Designing a nanobody against a DUF433 protein

Our target was a DUF433 domain-containing protein from an Ignavibacteria bacterium, possibly just one domain of it: MSKVINIDPEIMSGAPVFAGSRVTIKTFFDYLEQGHSIEDFLEGFPSVSREQVLNLLDLARQTLTCKEKLSMIYEDIVR

We started from this nanobody: EVQLLESGGGLVQPGGSLRLSCAASGRSLDFSDIAWFRQAPGKERELVSEITFDGYESYADSVKGRFTISRDNSKNTLYLQMNSLKPEDTAVYYCNALIFSGDGHREYWGQGTLVTVSS

The predicted pose of the binder on its target:
Amino acid sequence: MSKVINIDPEIMSGAPVFAGSRVTIKTFFDYLEQGHSIEDFLEGFPSVSREQVLNLLDLARQTLTCKEKLSMIYEDIVR
Amino acid sequence: EVQLLESGGGLVQPGGSLRLSCAASGRSLDFSDIAWFRQAPGKERELVSEITFDGYESYADSVKGRFTISRDNSKNTLYLQMNSLKPEDTAVYYCNALIFSGDGHREYWGQGTLVTVSS
Repeated sequence: MSKVINIDPEIMSGAPVFAGSRVTIKTFFDYLEQGHSIEDFLEGFPSVSREQVLNLLDLARQTLTCKEKLSMIYEDIVR
Repeated sequence: EVQLLESGGGLVQPGGSLRLSCAASGRSLDFSDIAWFRQAPGKERELVSEITFDGYESYADSVKGRFTISRDNSKNTLYLQMNSLKPEDTAVYYCNALIFSGDGHREYWGQGTLVTVSS
């Protein structure tokens, strides 16, 4: 976890970035939402590794597929 | 094609000064977030200084008060003024830019310029 996302007010005004980079987490999701592949993203952002992307996706999967964690951020959850 | 070319590196004595330049071609640095990184032998690459397109500057603690980042948009060039240099500043210095393209931002790196601080 500590090597995936970094939040530092001195980096990109505190936006969440991939650790060790200035590439925001938002940029990654924007790429996917536009229909680009993970490979396209990695080609465009050399400071981000494939391992970091996969770890980010694993973090998202753990959160979105866990009822307790998801209910902390998504109010429309049916019980 | 976007290219970043660093220059100004060299050998300098402790306490000395150098100014690094990063000239961009292929696209304007206007509305770009640009930065200097460095990598010393055997160490991970670290962010040294950043300047956002709206002019916000930041510095690593190890260089605050000694290094100054600036940009000259008329010359499409980024600068790093390095004063009071120390042996621990020895590294290859890289220019980094996040530049808008038609498909969103892309990240570009220069090839690096070596700075050696030794007596």

Residues are numbered sequentially along each chain, without an antibody numbering scheme. The site on the target takes in loop residues Pro9 to Ser13, Arg22, Val23, His36 and Phe45 to Ser47, together with the helical residues Thr27, Tyr31, Gln34, Glu43 and Gly44. Every structure and outcome you will meet was computed, and none was measured. The starting nanobody could not be placed on the target with any certainty.

1. We began in the nanobody's CDR2 with Ser58→Lys, and predicted binding was weaker. Neither version settled into a reliable position, so we had no contacts with which to explain the effect of the longer, positive side chain.

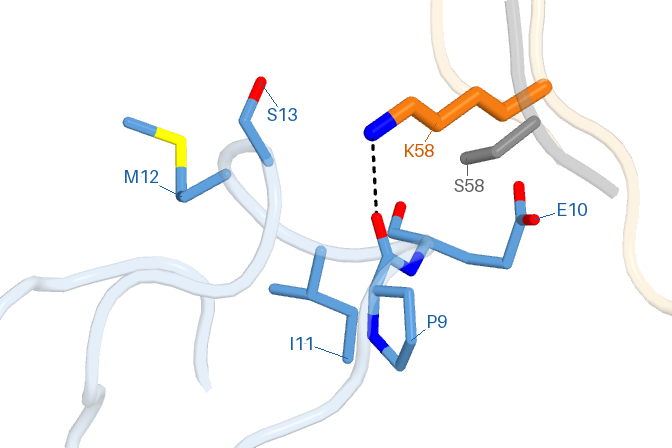
Ser58→Lys beside target residues Pro9 to Ser13, with the old side chain gray, the new one orange and the target's residues blue. Here and below, any dashes link polar atoms that lie close in one sampled model; some don't hold up in repeat predictions, and the text doesn't count them.

2. With Glu107→Asp, in CDR3, computed binding went down. The mutation kept the negative charge and shortened its reach by one carbon, but the placement was too uncertain to interpret, both before and after.

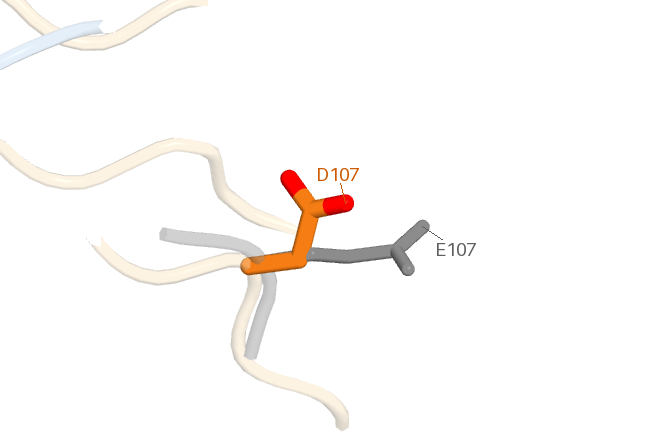
Glu107→Asp, with the old binder laid onto the new pose and no target residue near enough to draw.

3. Ile34→Leu, in CDR1, left predicted affinity about the same. One greasy side chain replaced its isomer, and the complex remained poorly defined. We kept the starting sequence.

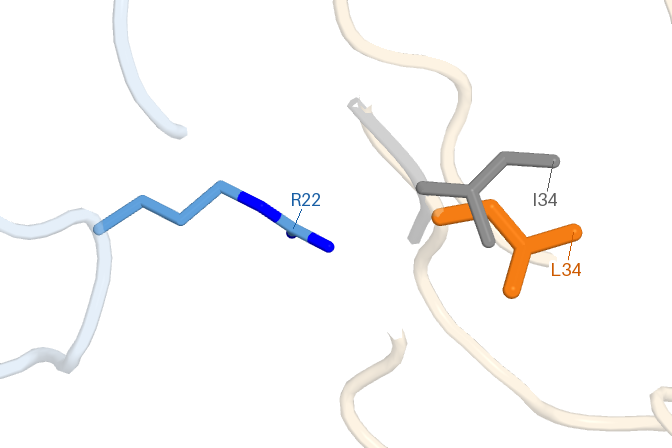
Ile34→Leu, shown with the target's Arg22.

4. Back in CDR2, the Glu50→Asp mutant ranked worse. Here too an acid was shortened, and with no dependable model of either complex, the cause stayed open.

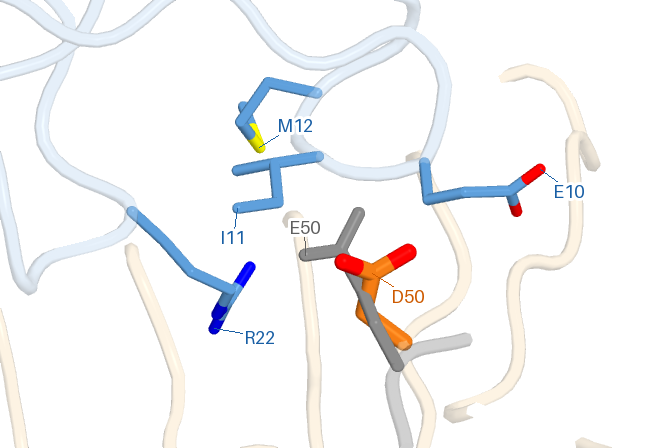
Glu50→Asp with the target's Glu10, Ile11, Met12 and Arg22.

5. Two residues along, Thr52→Leu made predicted binding far stronger. Where the threonine version had no clear placement, we now had a defined complex, with Leu52 resting against the target's Met12. Methionine offers a flexible, nonpolar surface, and leucine plausibly covered it better than a short, partly polar threonine could. This became the best design so far.

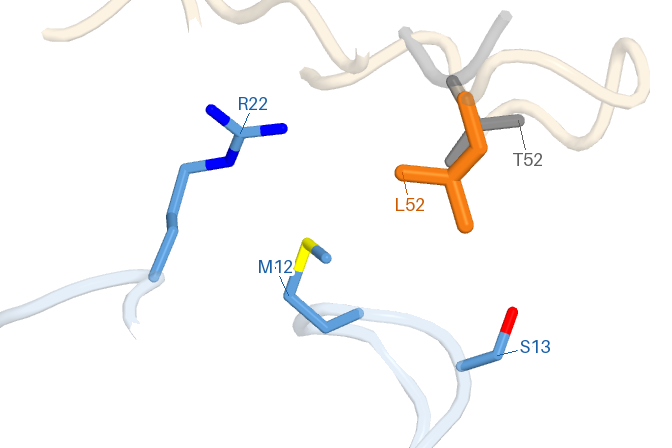
Thr52→Leu with the target's Met12, Ser13 and Arg22.

6. On that new background, Ile34→Leu made no real difference to computed binding. Isoleucine only grazed the target's Arg22, whereas leucine hydrogen-bonded to it through the backbone, and the nanobody's His105 gained contact with the target's Phe45. So extra contacts need not bring a better prediction. Ile34 stayed.

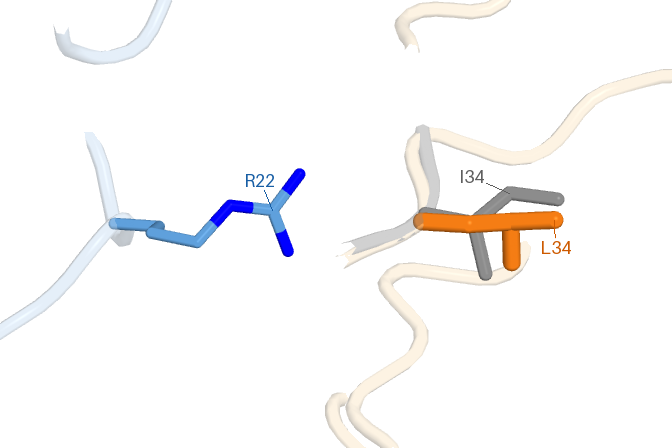
Ile34→Leu in the Leu52 design, with the target's Arg22.

7. Next door in CDR1, Asp33→Gln sent computed binding sharply down. The aspartate had lain against the target's Met12 and made a backbone hydrogen bond to Arg22; with glutamine, the model could no longer place the nanobody reliably. The short side chain may have fitted better, or its negative charge may have suited the nearby arginine. This mutation changed both at once.

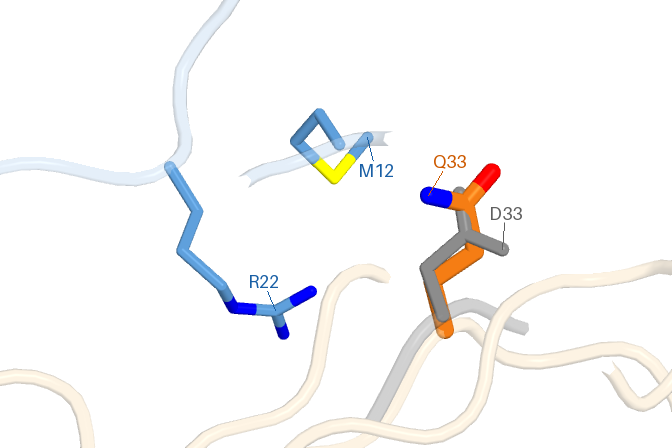
Asp33→Gln with the target's Met12 and Arg22.

8. We returned to CDR2 with Leu52→Asn, and predicted affinity decreased. Leucine's packing on the target's Met12 gave way to glancing contacts with Met12, Ser13 and Arg22. The nanobody's Leu47 and Glu50 picked up packing against Arg22, without making up the difference. Asparagine resembles leucine in outline but is polar, which suggests that the nonpolar surface mattered.

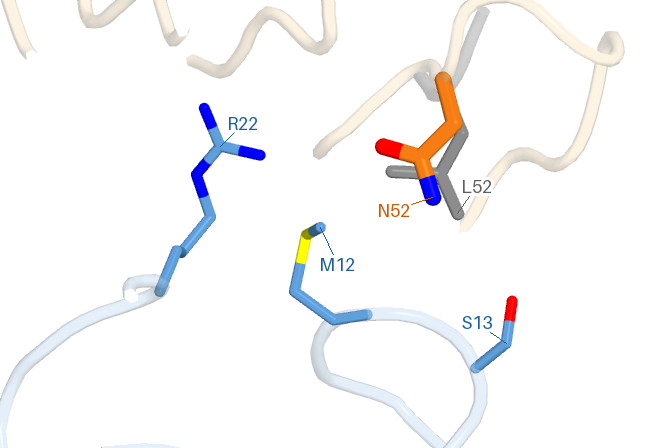
Leu52→Asn with the target's Met12, Ser13 and Arg22.

9. His105→Leu, in CDR3, was predicted to stabilize the complex. Both residues made a backbone hydrogen bond to the target's Tyr31, but leucine also leaned on Phe45. An aliphatic side chain is a natural partner for that aromatic ring, and this probably helped, even though the nanobody's Asp103 lost its contact with the target's His36. The best design so far now carried Leu52 and Leu105.

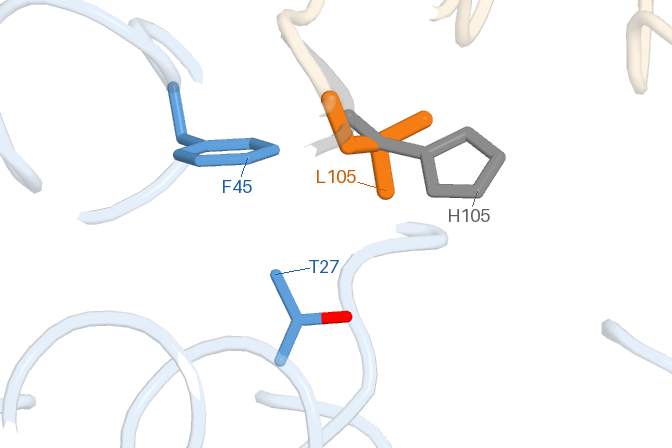
His105→Leu with the target's Thr27 and Phe45.

10. Predicted binding was much weaker for Glu50→Met. This CDR2 glutamate had packed against the target's Ile11, hydrogen-bonded to the backbone of Met12 and formed a salt bridge with Arg22. Methionine kept only the packing. Elsewhere, the nanobody's Asp33 came off Met12 and its Lys64 lost a salt bridge to Glu10, while its Asp61 no longer sat near that like-charged residue. Taken with the earlier aspartate mutant, this suggests a need for both glutamate's charge and its reach.

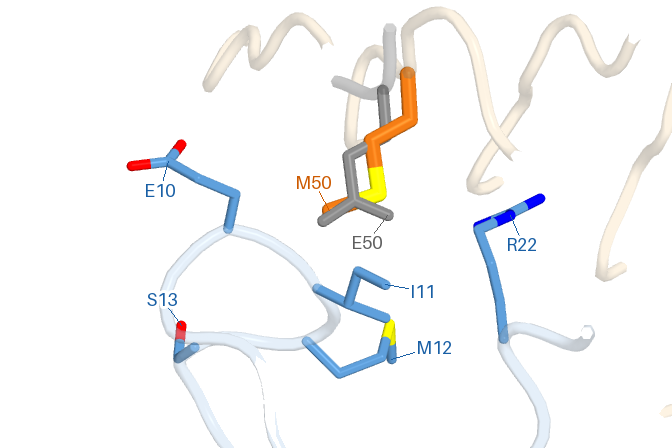
Glu50→Met with target residues Glu10 to Ser13 and Arg22.

11. Arg106→Gly, in CDR3, ranked far worse. The arginine had only brushed the target's Tyr31, Glu43, Gly44 and Phase-adjacent ring of Phe45, yet without it the complex lost its definition. Such light contacts hardly explain the result. Perhaps glycine loosened the loop and unsettled the neighbors on either side.

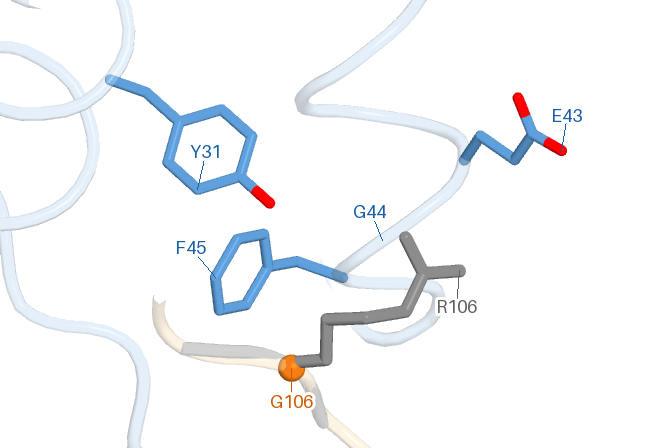
Arg106→Gly with the target's Tyr31, Glu43, Gly44 and Phe45.

12. With Leu98→Asn, also in CDR3, predicted affinity decreased steeply. Leucine had nestled against the target's Met12, Arg22 and Phe45, linking separate stretches of the site. The asparagine mutant had no trustworthy placement. A polar amide is costly to bury without hydrogen-bond partners, and it was probably a poor match for these largely greasy surroundings.

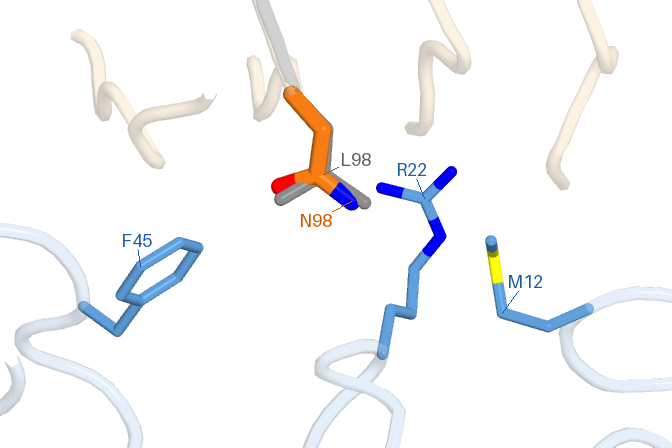
Leu98→Asn with the target's Met12, Arg22 and Phe45.

13. Leu52→Pro was predicted to destabilize the complex greatly. Leucine had reached the target's Met12, but proline held no lasting contact with the target. Even moving the nanobody's Asp61 away from the like charge of Glu10 did not compensate. Proline is nonpolar, but its ring has little reach and may also have distorted CDR2.

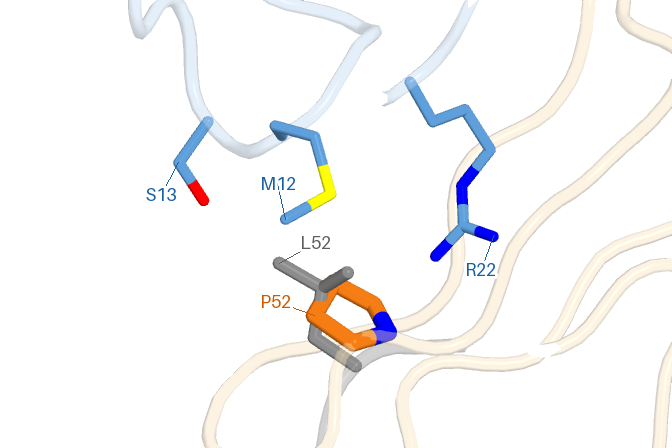
Leu52→Pro with the target's Met12, Ser13 and Arg22.

14. For Ile34→Arg, computed binding went down. Old and new residues alike made only marginal contact with the target's Arg22. The nanobody's Leu47 gained packing on Arg22, and its Asp61 drew away from Glu10, neither of which explains a loss. This position often points into a nanobody's core, where a charge would be unwelcome, so the cost may have been internal.

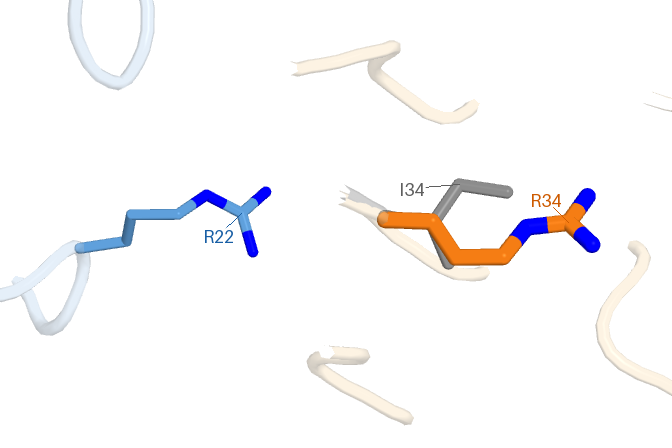
Ile34→Arg, shown with the target's Arg22.

15. The Leu105→Arg mutant had far weaker predicted binding. The backbone hydrogen bond to the target's Tyr31 survived, but the packing against Phe45 disappeared. Of histidine, leucine and arginine, the purely nonpolar residue fared best here, which points to the side chain's fit against that ring.

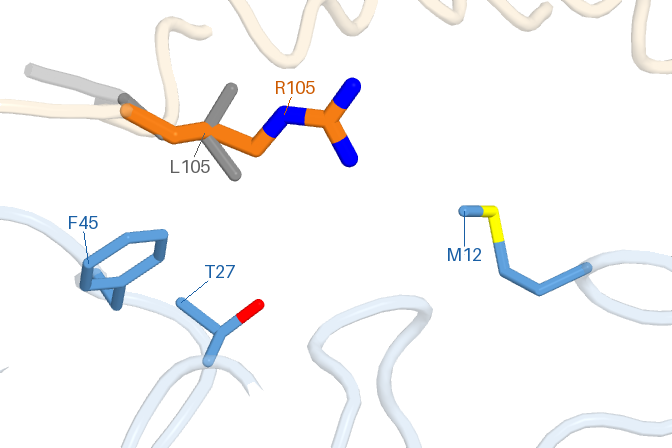
Leu105→Arg with the target's Met12, Thr27 and Phe45.

16. Glu107→Val brought a large drop in predicted affinity. The glutamate had lain along a target loop, pairing backbone to backbone with Gly44, resting on Phe45 and Pro46, and hydrogen-bonding to both the backbone and side chain of Ser47. With valine, the placement became uncertain. Valine has no polar tip, and the aspartate tried earlier was shorter, so a long acidic side chain seems to suit this spot.

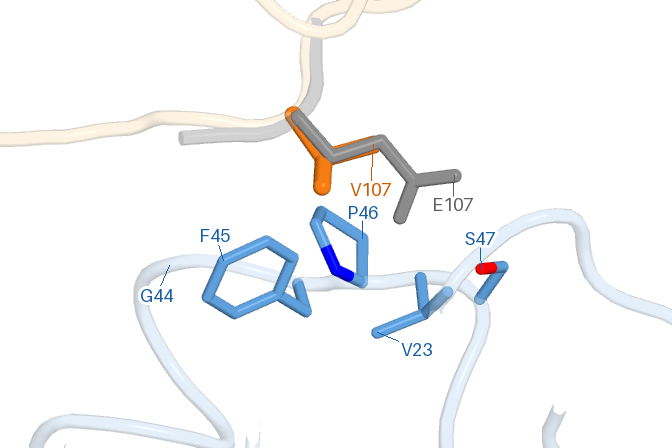
Glu107→Val, with the mutant laid onto the earlier design's pose, beside the target's Val23 and Gly44 to Ser47.

17. With Leu52→Tyr, the design ranked much worse. Tyrosine kept the packing on the target's Met12 and added hydrogen bonds to the backbones of Met12 and Ser13. Around it, the nanobody's Leu47 and Glu50 gained packing on Arg22, Asp61 moved away from Glu10, and Asp33 lost its contact with Met12. The bulky ring may have displaced its neighbors, though the contacts alone do not account for so large a loss.

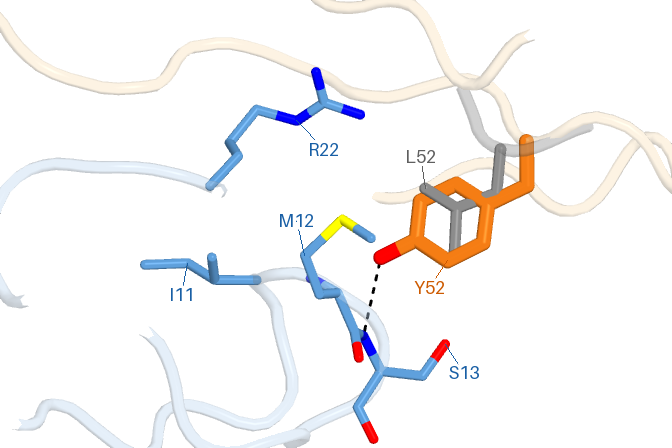
Leu52→Tyr with the target's Ile11, Met12, Ser13 and Arg22.

18. In CDR3, Gly104→Leu made computed binding go up. Glycine, lacking a side chain, had no consistent contact with the target, while leucine lay against Tyr31 and His36. Covering those rings probably extended the nonpolar contact beside Leu105. Leu104 joined the other two new leucines in the best design so far.

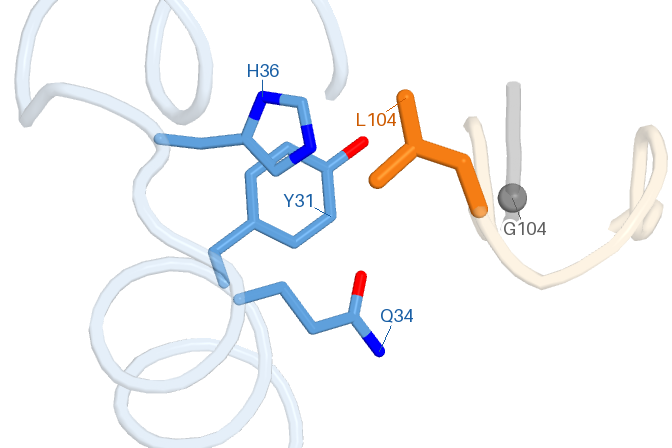
Gly104→Leu with the target's Tyr31, Gln34 and His36.

19. We tried Ile34→Leu on this background, and predicted binding was essentially unchanged. Once again, a faint touch on the target's Arg22 became a backbone hydrogen bond with no clear benefit. The two isomers appeared interchangeable, and isoleucine remained.

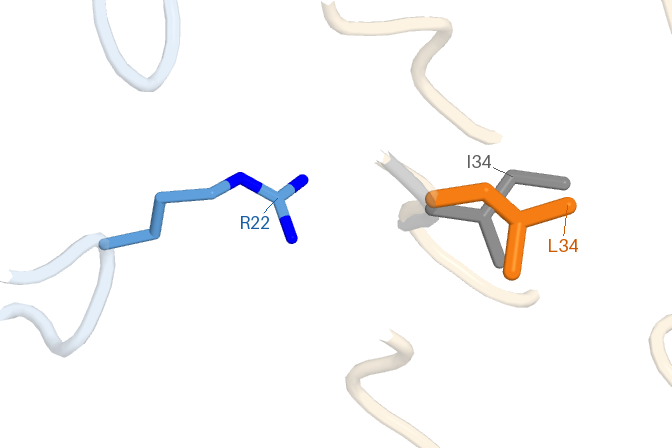
Ile34→Leu in the design carrying Leu104, with the target's Arg22.

The best design overall was therefore mutant 18, carrying Thr52→Leu, Gly104→Leu and His105→Leu. It ranked far better than the start, although its predicted interface earned only moderate confidence. Here is its sequence: EVQLLESGGGLVQPGGSLRLSCAASGRSLDFSDIAWFRQAPGKERELVSEILFDGYESYADSVKGRFTISRDNSKNTLYLQMNSLKPEDTAVYYCNALIFSGDLLREYWGQGTLVTVSS

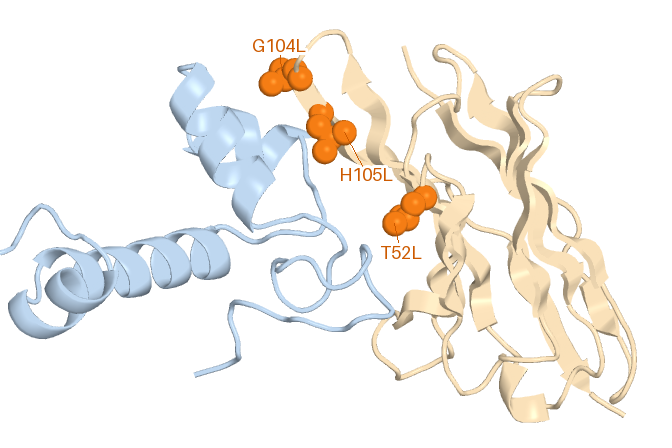
The final complex, with the target pale blue, the nanobody pale orange and the side chains that differ from the start as orange spheres.

So what does this target want from a binder? The predictions favor medium-sized aliphatic side chains on its nonpolar and aromatic surfaces. In the nanobody, that means Leu52 on Met12, Leu98 among Met12, Arg22 and Phe45, Leu104 on Tyr31 and His36, and Leu105 on Phe45.

They also favor well-placed acids: Glu50 reaching the target's Arg22 and the Met12 backbone, Glu107 reaching Ser47, and Asp33 beside Met12 and Arg22. The nanobody's Ser58 and Lys64 met the target's Glu10; its Ala35, Phe37 and Asn96 met Arg22; Leu47 met Ile11; and Trp109 met Pro46. Of these supporting positions, only 58 was mutated, before the complex was well defined.

The predictions argue against shortening the two glutamates, neutralizing any of the three acids, putting the tested polar or charged residues at 52, 98 or 105, or placing proline or tyrosine at 52. They favor isoleucine or leucine over arginine at 34, and keeping Arg106 over a glycine, however light its contact with the target looks.